Biochemist: The site on UPF0102 protein FMM68_12145, from Clostridia, mixes exposed hydrophobic side chains with lysines, arginines and an aspartate. How does a binder cover the greasy parts while accommodating the charges?

The target sequence is: MDTKQIGEFGERAAGKYLADKGYRIIRYNFRLKMGEVDIIAQKDSCIVFVEVKTRKNNLFGEPSEYVNRNKQMRIRKAAACYTDIINNDVRFDVIEVFYEQRGAEMAVKKINHIENAF

The starting minibinder, 94 residues long, is: SFEDLVEDVFDLIIEILEGGDYETEAPALKEDIKRLAEEAESLSPEERRIAERALRVADELLDVKGRGDEGEEDLRRIYRKLAAAMKEYERIDR

Here is the predicted structure of the unmutated complex.
């Protein structure tokens, strides 16, 4: 599995998690030159911009919710270009997807959803 | 470059709108305004239009914050103008 395949697995797992929780998935991989967002979702009147982190297993406690300032700014710029924030509540979340590899396949071990991460 | 400078202006406007350190960020924004205005004369017509939009938003933000009586509606108006400028910027550099 290369890094791109791992990232795609994580994004799909996060999308399924959000859908199961009642979110509507609007878009994956919204990209601009100024910024990007992994998942754009909606629940009720709130538009949620999601950064997905895919990790093999982090029982040893890396700071799992941290999104550095530059990445936060890129996500905020993408959000501003995507929606009229004046007419919508917006939220910036992090979803951590912890996976394990079983032979040639990956399985979701745990999902940690951090609402209002920044 | 034009891209680096205009994006830095966008970033500083967002930082100030999000409640960042105005005393530090306002002087930085004022310096970028001067530099962008100086470069505007050498830009393409489309780049110049974007620069002028960004400069107008930056000037309005500094004026509103300088008065010290800004309301939520003032900040929403500035944010809306910023978003429009950023959308225009995204379109011309496909």
């Amino acid at each position: 599995m290369d890094t791109k395949q791992i990232g795609e697995f994580g994004e799909r797992a996060a999308g399924k998690y959000l859908a199961d929780k009642g979110y509507r998935i609007i878009r994956y991989n919204f990209r601009l030159k100024m910024g990007e967002v992994d998942i754009i979702a909606q629940k009720d009147s709130c538009i949620v911009f999601v950064e997905v982190k895919t990790r093999k297993n982090n029982l040893f406690g890396e700071p799992s919710e941290y999104v550095n300032r530059n990445k936060q700014m890129r996500i905020r710029k993408a959000a501003a270009c995507y929606t009229d924030i004046i007419n919508n509540d917006v939220r910036f979340d992090v979803i951590e997807v912890f996976y394990e590899q079983r032979g040639a396949e990956m399985a979701v071990k745990k999902i940690n959803h951090i609402e209002n991460a920044f | 470059s034009f891209e680096d400078l205009v994006e830095d202006v966008f970033d500083l406007i967002i930082e100030i709108l999000e409640g960042g350190d105005y005393e530090t960020e306002a002087p930085a924004l004022k310096e970028d305004i001067k530099r962008l205005a100086e470069e505007a004369e050498s830009l393409s017509p489309e780049e110049r239009r974007i620069a002028e939009r960004a400069l107008r938003v930056a000037d309005e933000l500094l004026d509103v914050k300088g008065r010290g009586d800004e309301g939520e509606e003032d900040l929403r108006r500035i944010y809306r103008k910023l978003a429009a400028a950023m959308k225009e910027y995204e379109r011309i550099d496909r």

Structural biologist: Every structure here is a computed model, and every outcome a prediction rather than a measurement. Initially, the binder's helix 1 lies against the target helix bearing Arg69, Met73, Arg76 and Lys77. Its helix 4 reaches from target Ile86 to target Leu32, Lys33 and Met34. Each candidate is compared with the parent sequence, the best design so far.

Biochemist: What do D11E and Y79L do?

Structural biologist: They are predicted to impair binding. In helix 1, binder Glu11 keeps aspartate's contact with target Met73 and salt bridge to Lys77, but binder Glu15 loses its bridge to target Arg69. In helix 4, Leu79 settles against target Ile85, while binder Arg76 leaves target Ile86. Those losses may outweigh the new packing.

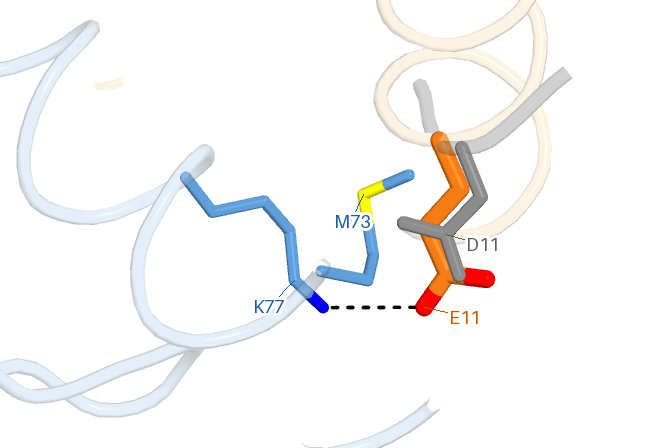
D11E beside target Met73 and Lys77, with the old side chain gray, the new one orange and target residues blue. The close-ups each come from a single predicted structure, whose polar contacts are dashed; the text follows the consensus of the predictions, so the two can differ.

Biochemist: And R76K with E90D?

Structural biologist: This pair is predicted to improve binding, and both helix 4 edits enter the parent sequence. Binder Lys76 still touches target Ile86. The shorter Asp90 gives up target Met34 but keeps its contact with Leu32 and hydrogen bond to the Lys33 backbone. Elsewhere, binder Arg80 gains a salt bridge to target Asp84, and binder Met86 reaches target Cys81. The helix may seat better, though neither edit can be credited alone.

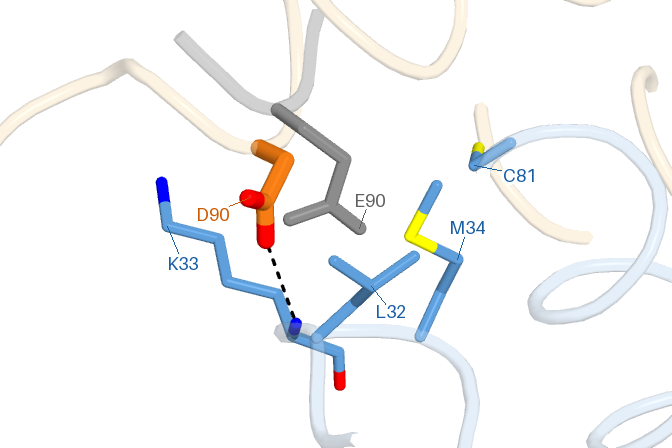
E90D with target Leu32, Lys33, Met34 and Cys81.

Biochemist: What about D11E with R80A?

Structural biologist: Predicted binding falls sharply. Binder Glu11 still pairs with target Lys77, but alanine has neither the reach nor the charge to bridge to target Asp84. Binder Glu7 also leaves target Met34. The missing bridge may compound a cost from the longer acid.

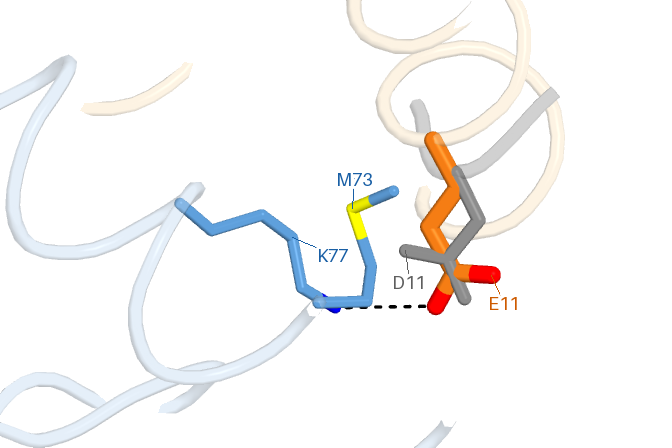
D11E with target Met73 and Lys77.

Biochemist: How do D11L and A83V fare?

Structural biologist: They are predicted to impair binding severely, and the binder cannot be placed reliably. Leucine cannot replace binder Asp11's salt bridge to target Lys77, which is a plausible cause. However, this candidate also enlarges binder Ala83, in helix 4 near target Ala80 and Cys81.

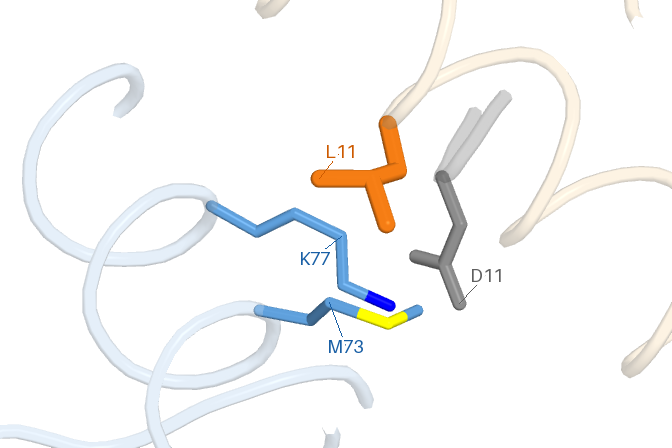
D11L with target Met73 and Lys77.

Biochemist: And A83G with D90V?

Structural biologist: A large loss of binding is predicted. Binder Val90 only grazes target Met34, losing the Leu32 contact and the hydrogen bond to the Lys33 backbone, which its hydrocarbon side chain cannot make. The bridge to target Asp84 also goes. Binder Gly83 has as little contact as alanine did, and may destabilize its helix.

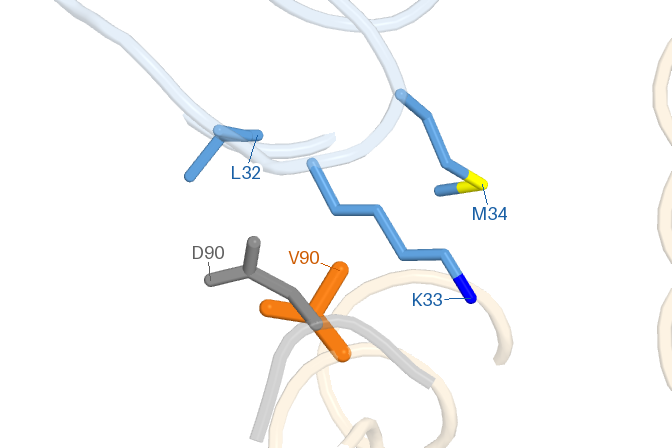
D90V with target Leu32, Lys33 and Met34.

Biochemist: What happens with K76R and I92L?

Structural biologist: Predicted binding is about the same, so the parent sequence stays. Binder Arg76 keeps target Ile86 and adds a hydrogen bond to Asn87, without evident benefit. Binder Leu92, like isoleucine, bonds to target Lys33 through its backbone, which needs no particular side chain.

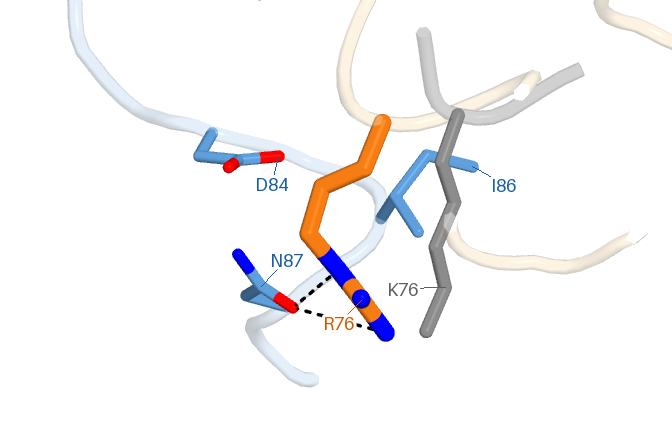
K76R with target Asp84, Ile86 and Asn87.

Biochemist: And Y79L with R80K?

Structural biologist: They leave predicted binding essentially unchanged and are not kept. Binder Leu79 covers target Ile85 and Ile86 as tyrosine does, suggesting that this patch needs no aromatic ring. Binder Lys80 only brushes target Asp84, so the salt bridge seems dispensable here, perhaps because a positive charge remains nearby.

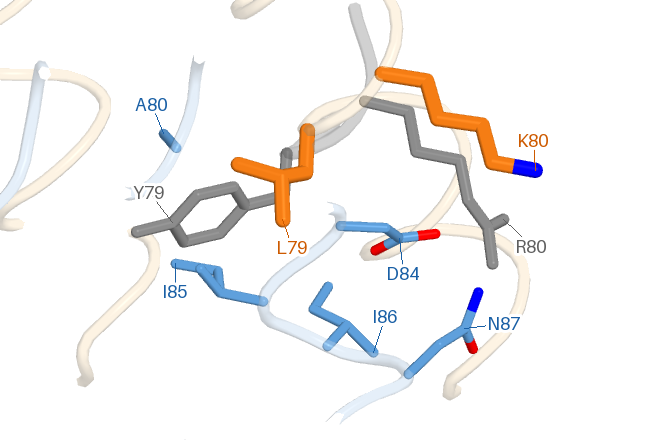
Y79L and R80K with target Ala80, Asp84, Ile85, Ile86 and Asn87.

Biochemist: How about R80V with A83K?

Structural biologist: That candidate is predicted to impair binding. Binder Val80 loses target Asp84. Binder Lys83 reaches target Cys81, but binder Lys87 loses that same contact, and the backbone of binder Tyr89 no longer bonds to target Lys33. The long lysine may simply displace a neighbor.

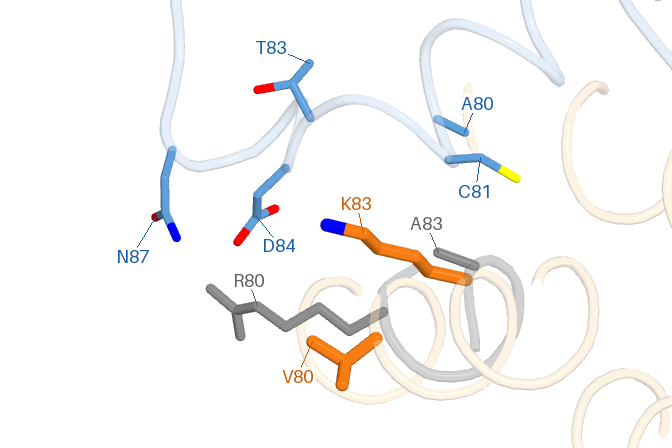
A83K and R80V with target Ala80, Cys81 and Asp84.

Biochemist: What do D11Q and A83L give?

Structural biologist: Much weaker predicted binding, with no dependable arrangement of the complex. Glutamine can hydrogen bond but lacks the charge that binder Asp11 offers target Lys77. Leucine might also crowd target Ala80 and Cys81, and the effects cannot be separated.

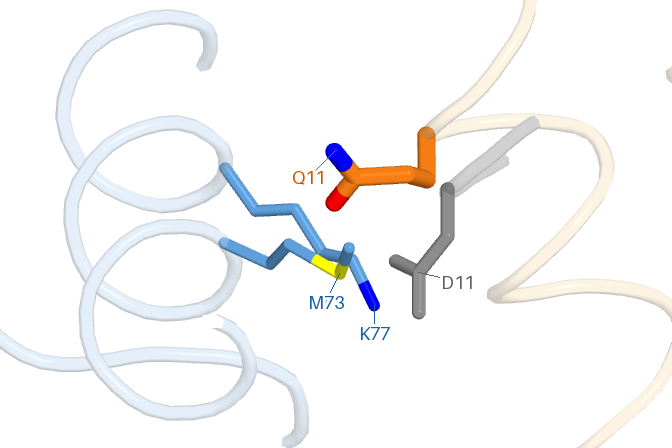
D11Q with target Met73 and Lys77.

Biochemist: And E7M with D11Y?

Structural biologist: These helix 1 edits are predicted to impair binding greatly, leaving the new contacts uncertain. In the parent sequence, Glu7 rests on target Met34 and Asp11 pairs with target Lys77. Removing both acids beside a basic surface, while adding a bulky ring, probably spoils the match.

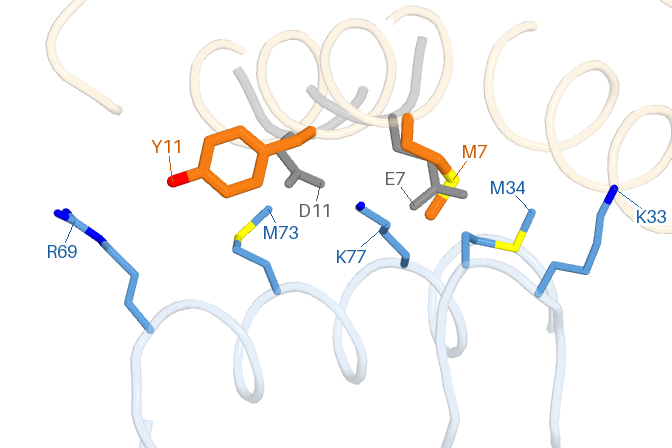
E7M and D11Y with target Lys33, Met34, Arg69, Met73 and Lys77.

Biochemist: What about R80Q with D90K?

Structural biologist: Binding is predicted to suffer badly, and no trustworthy placement emerges. Glutamine removes the charge facing target Asp84. Lysine cannot accept a backbone hydrogen bond as binder Asp90 can, and it brings positive charge toward target Lys33. Either change could contribute.

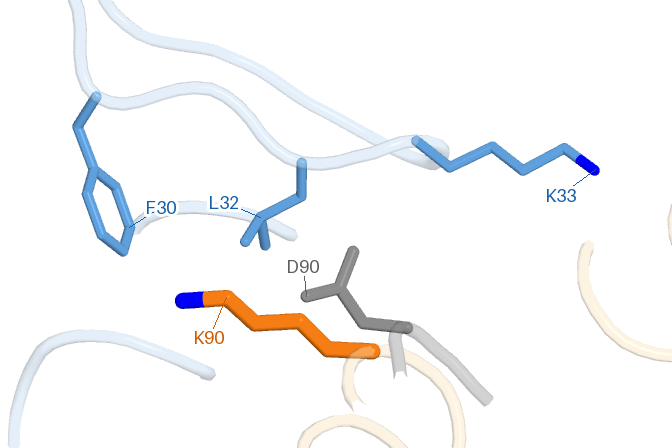
D90K with target Phe30, Leu32 and Lys33.

Biochemist: And Y89F with D90S?

Structural biologist: Together they are predicted to impair binding. Binder Phe89 still lies against target Lys33 and Met34, and binder Ser90 against target Leu32, but both positions lose their hydrogen bonds to Lys33. A new salt bridge from binder Glu3 to that lysine apparently does not compensate.

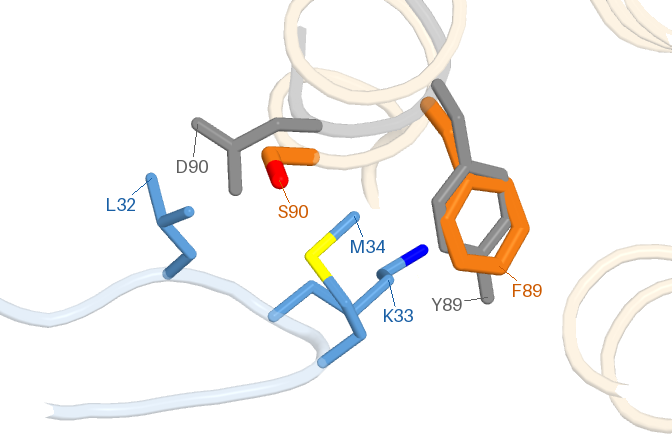
Y89F and D90S with target Leu32, Lys33 and Met34.

Biochemist: How do E7N and A83V fare?

Structural biologist: They are predicted to improve binding, and both join the parent sequence. Binder Asn7 trades contact with target Met34 for a hydrogen bond to Lys77. Binder Val83 rests on target Ala80, apparently filling space that alanine leaves open. Either gain may offset the loss of binder Tyr89's backbone bond to target Lys33. Valine's acceptance here also points to D11L as the likelier problem in their earlier pairing.

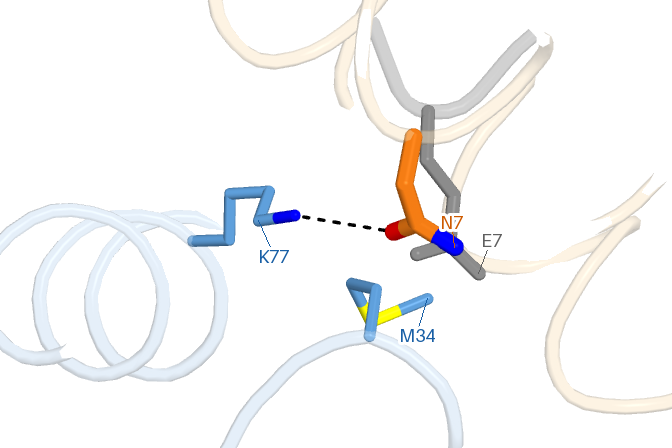
E7N with target Met34 and Lys77.

Biochemist: What about R35E with D93P?

Structural biologist: Predicted binding weakens. Binder position 35, in helix 2, has no lasting target contact either way. In the binder's terminal loop, Pro93 loses aspartate's salt bridge to target Lys33. Helix 1 also seems to shift toward target Met34, with binder Asp11 and Ile14 losing their hold on target Lys77.

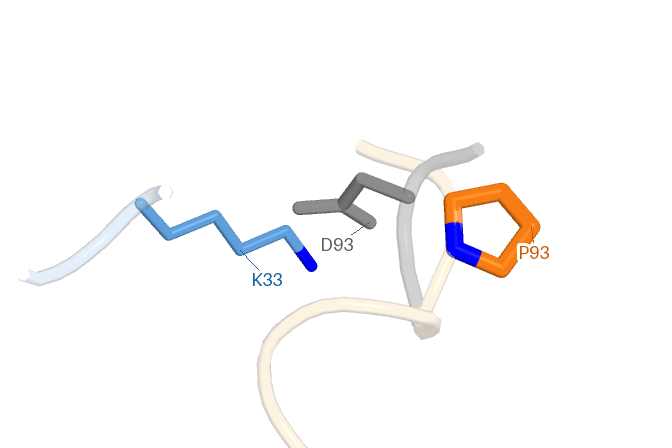
D93P with target Lys33.

Biochemist: And L43M with I78V?

Structural biologist: No appreciable change in binding is predicted, and neither is kept. Binder positions 43, in a loop, and 78, in helix 4, stay off the interface. Binder Tyr79 gains a hydrogen bond to the backbone of target Ala80 while the bridge to target Asp84 disappears, possibly an even trade.

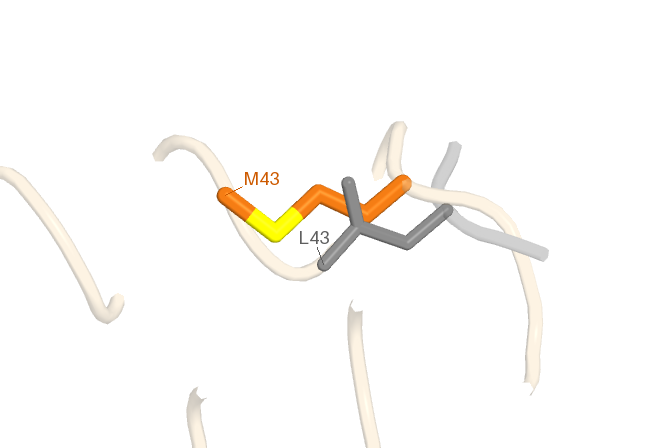
L43M, with no target residue near enough to draw.

Biochemist: What do D11E and R94A do?

Structural biologist: They are predicted to impair binding. Binder Glu11 keeps the bridge to target Lys77, and the terminal Ala94 loses only a glancing contact with target Lys33, so the contacts do not explain it. Still, every candidate with Glu11 fares worse, suggesting that the shorter aspartate fits better.

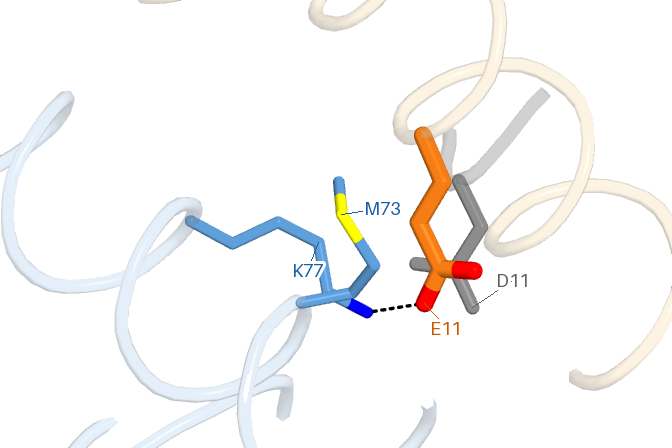
D11E with target Met73 and Lys77.

Biochemist: How about E18T with M86I?

Structural biologist: Predicted binding holds about level, so the parent sequence stands. In helix 1, Thr18 exchanges a salt bridge with target Arg76 for contact with target Ile85. Binder Ile86 keeps target Lys77 and Cys81 but loses Met34. Binder Val6, Asn7 and Phe10 now cover that methionine, perhaps also offsetting lost contacts at target Asp84 and Ile86.

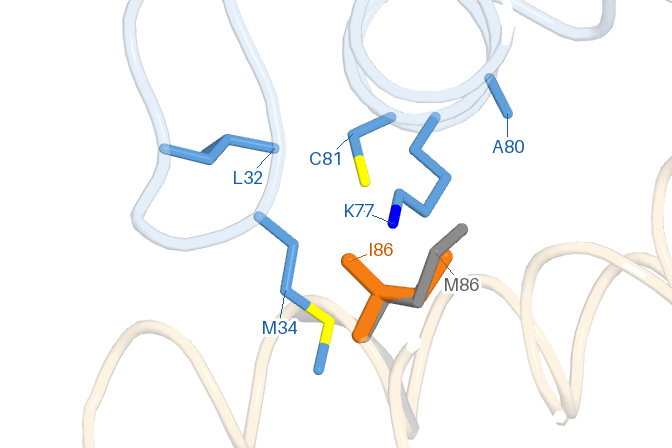
M86I with target Leu32, Met34, Lys77, Ala80 and Cys81.

Biochemist: And E18D with Y79L?

Structural biologist: The predicted effect on binding is neutral, and neither is adopted. Binder Asp18 falls short of target Arg76, while binder Leu79 keeps target Ile85 and Ile86 but not Ala80. Binder Asp11's salt bridge and Ile14's packing disappear as the start of helix 1 gathers around target Met34, which may compensate.

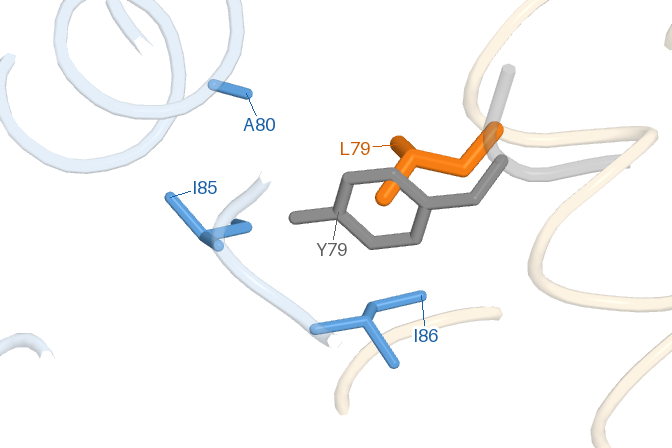
Y79L with target Ala80, Ile85 and Ile86.

Biochemist: Which design comes out best overall?

Structural biologist: The one carrying E7N, R76K, A83V and E90D. It is predicted to bind far better than the start, with a confidently modeled interface.

Its sequence is: SFEDLVNDVFDLIIEILEGGDYETEAPALKEDIKRLAEEAESLSPEERRIAERALRVADELLDVKGRGDEGEEDLKRIYRKLVAAMKEYDRIDR

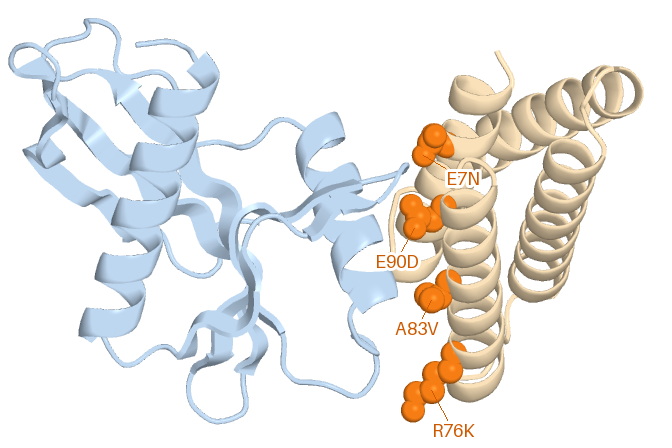
The final complex, with the target pale blue, the binder pale orange and side chains that differ from the start as orange spheres.

Biochemist: So what does this target want from a binder?

Structural biologist: The predictions favor short polar side chains around well-fitted hydrophobic ones, though paired edits leave individual contributions uncertain. On binder helix 1, they favor Asn7 and Asp11 facing target Lys77, with Ile14 on target Met73 and Glu15 opposite target Arg69. On helix 4, they favor tyrosine or leucine at 79 over target Ile85 and Ile86, a positive residue at 80 near target Asp84, valine at 83 against target Ala80, and methionine or isoleucine at 86 by target Cys81. Binder Tyr89, Asp90 and Asp93 hold the target's Leu32 to Met34 stretch through packing, backbone hydrogen bonding and charge.

Binder positions 18, 76 and 92 appear more forgiving. The predictions argue against lengthening or neutralizing binder Asp11, putting alanine or valine at 80, replacing Asp90 with valine, serine or lysine, and possibly placing proline at 93.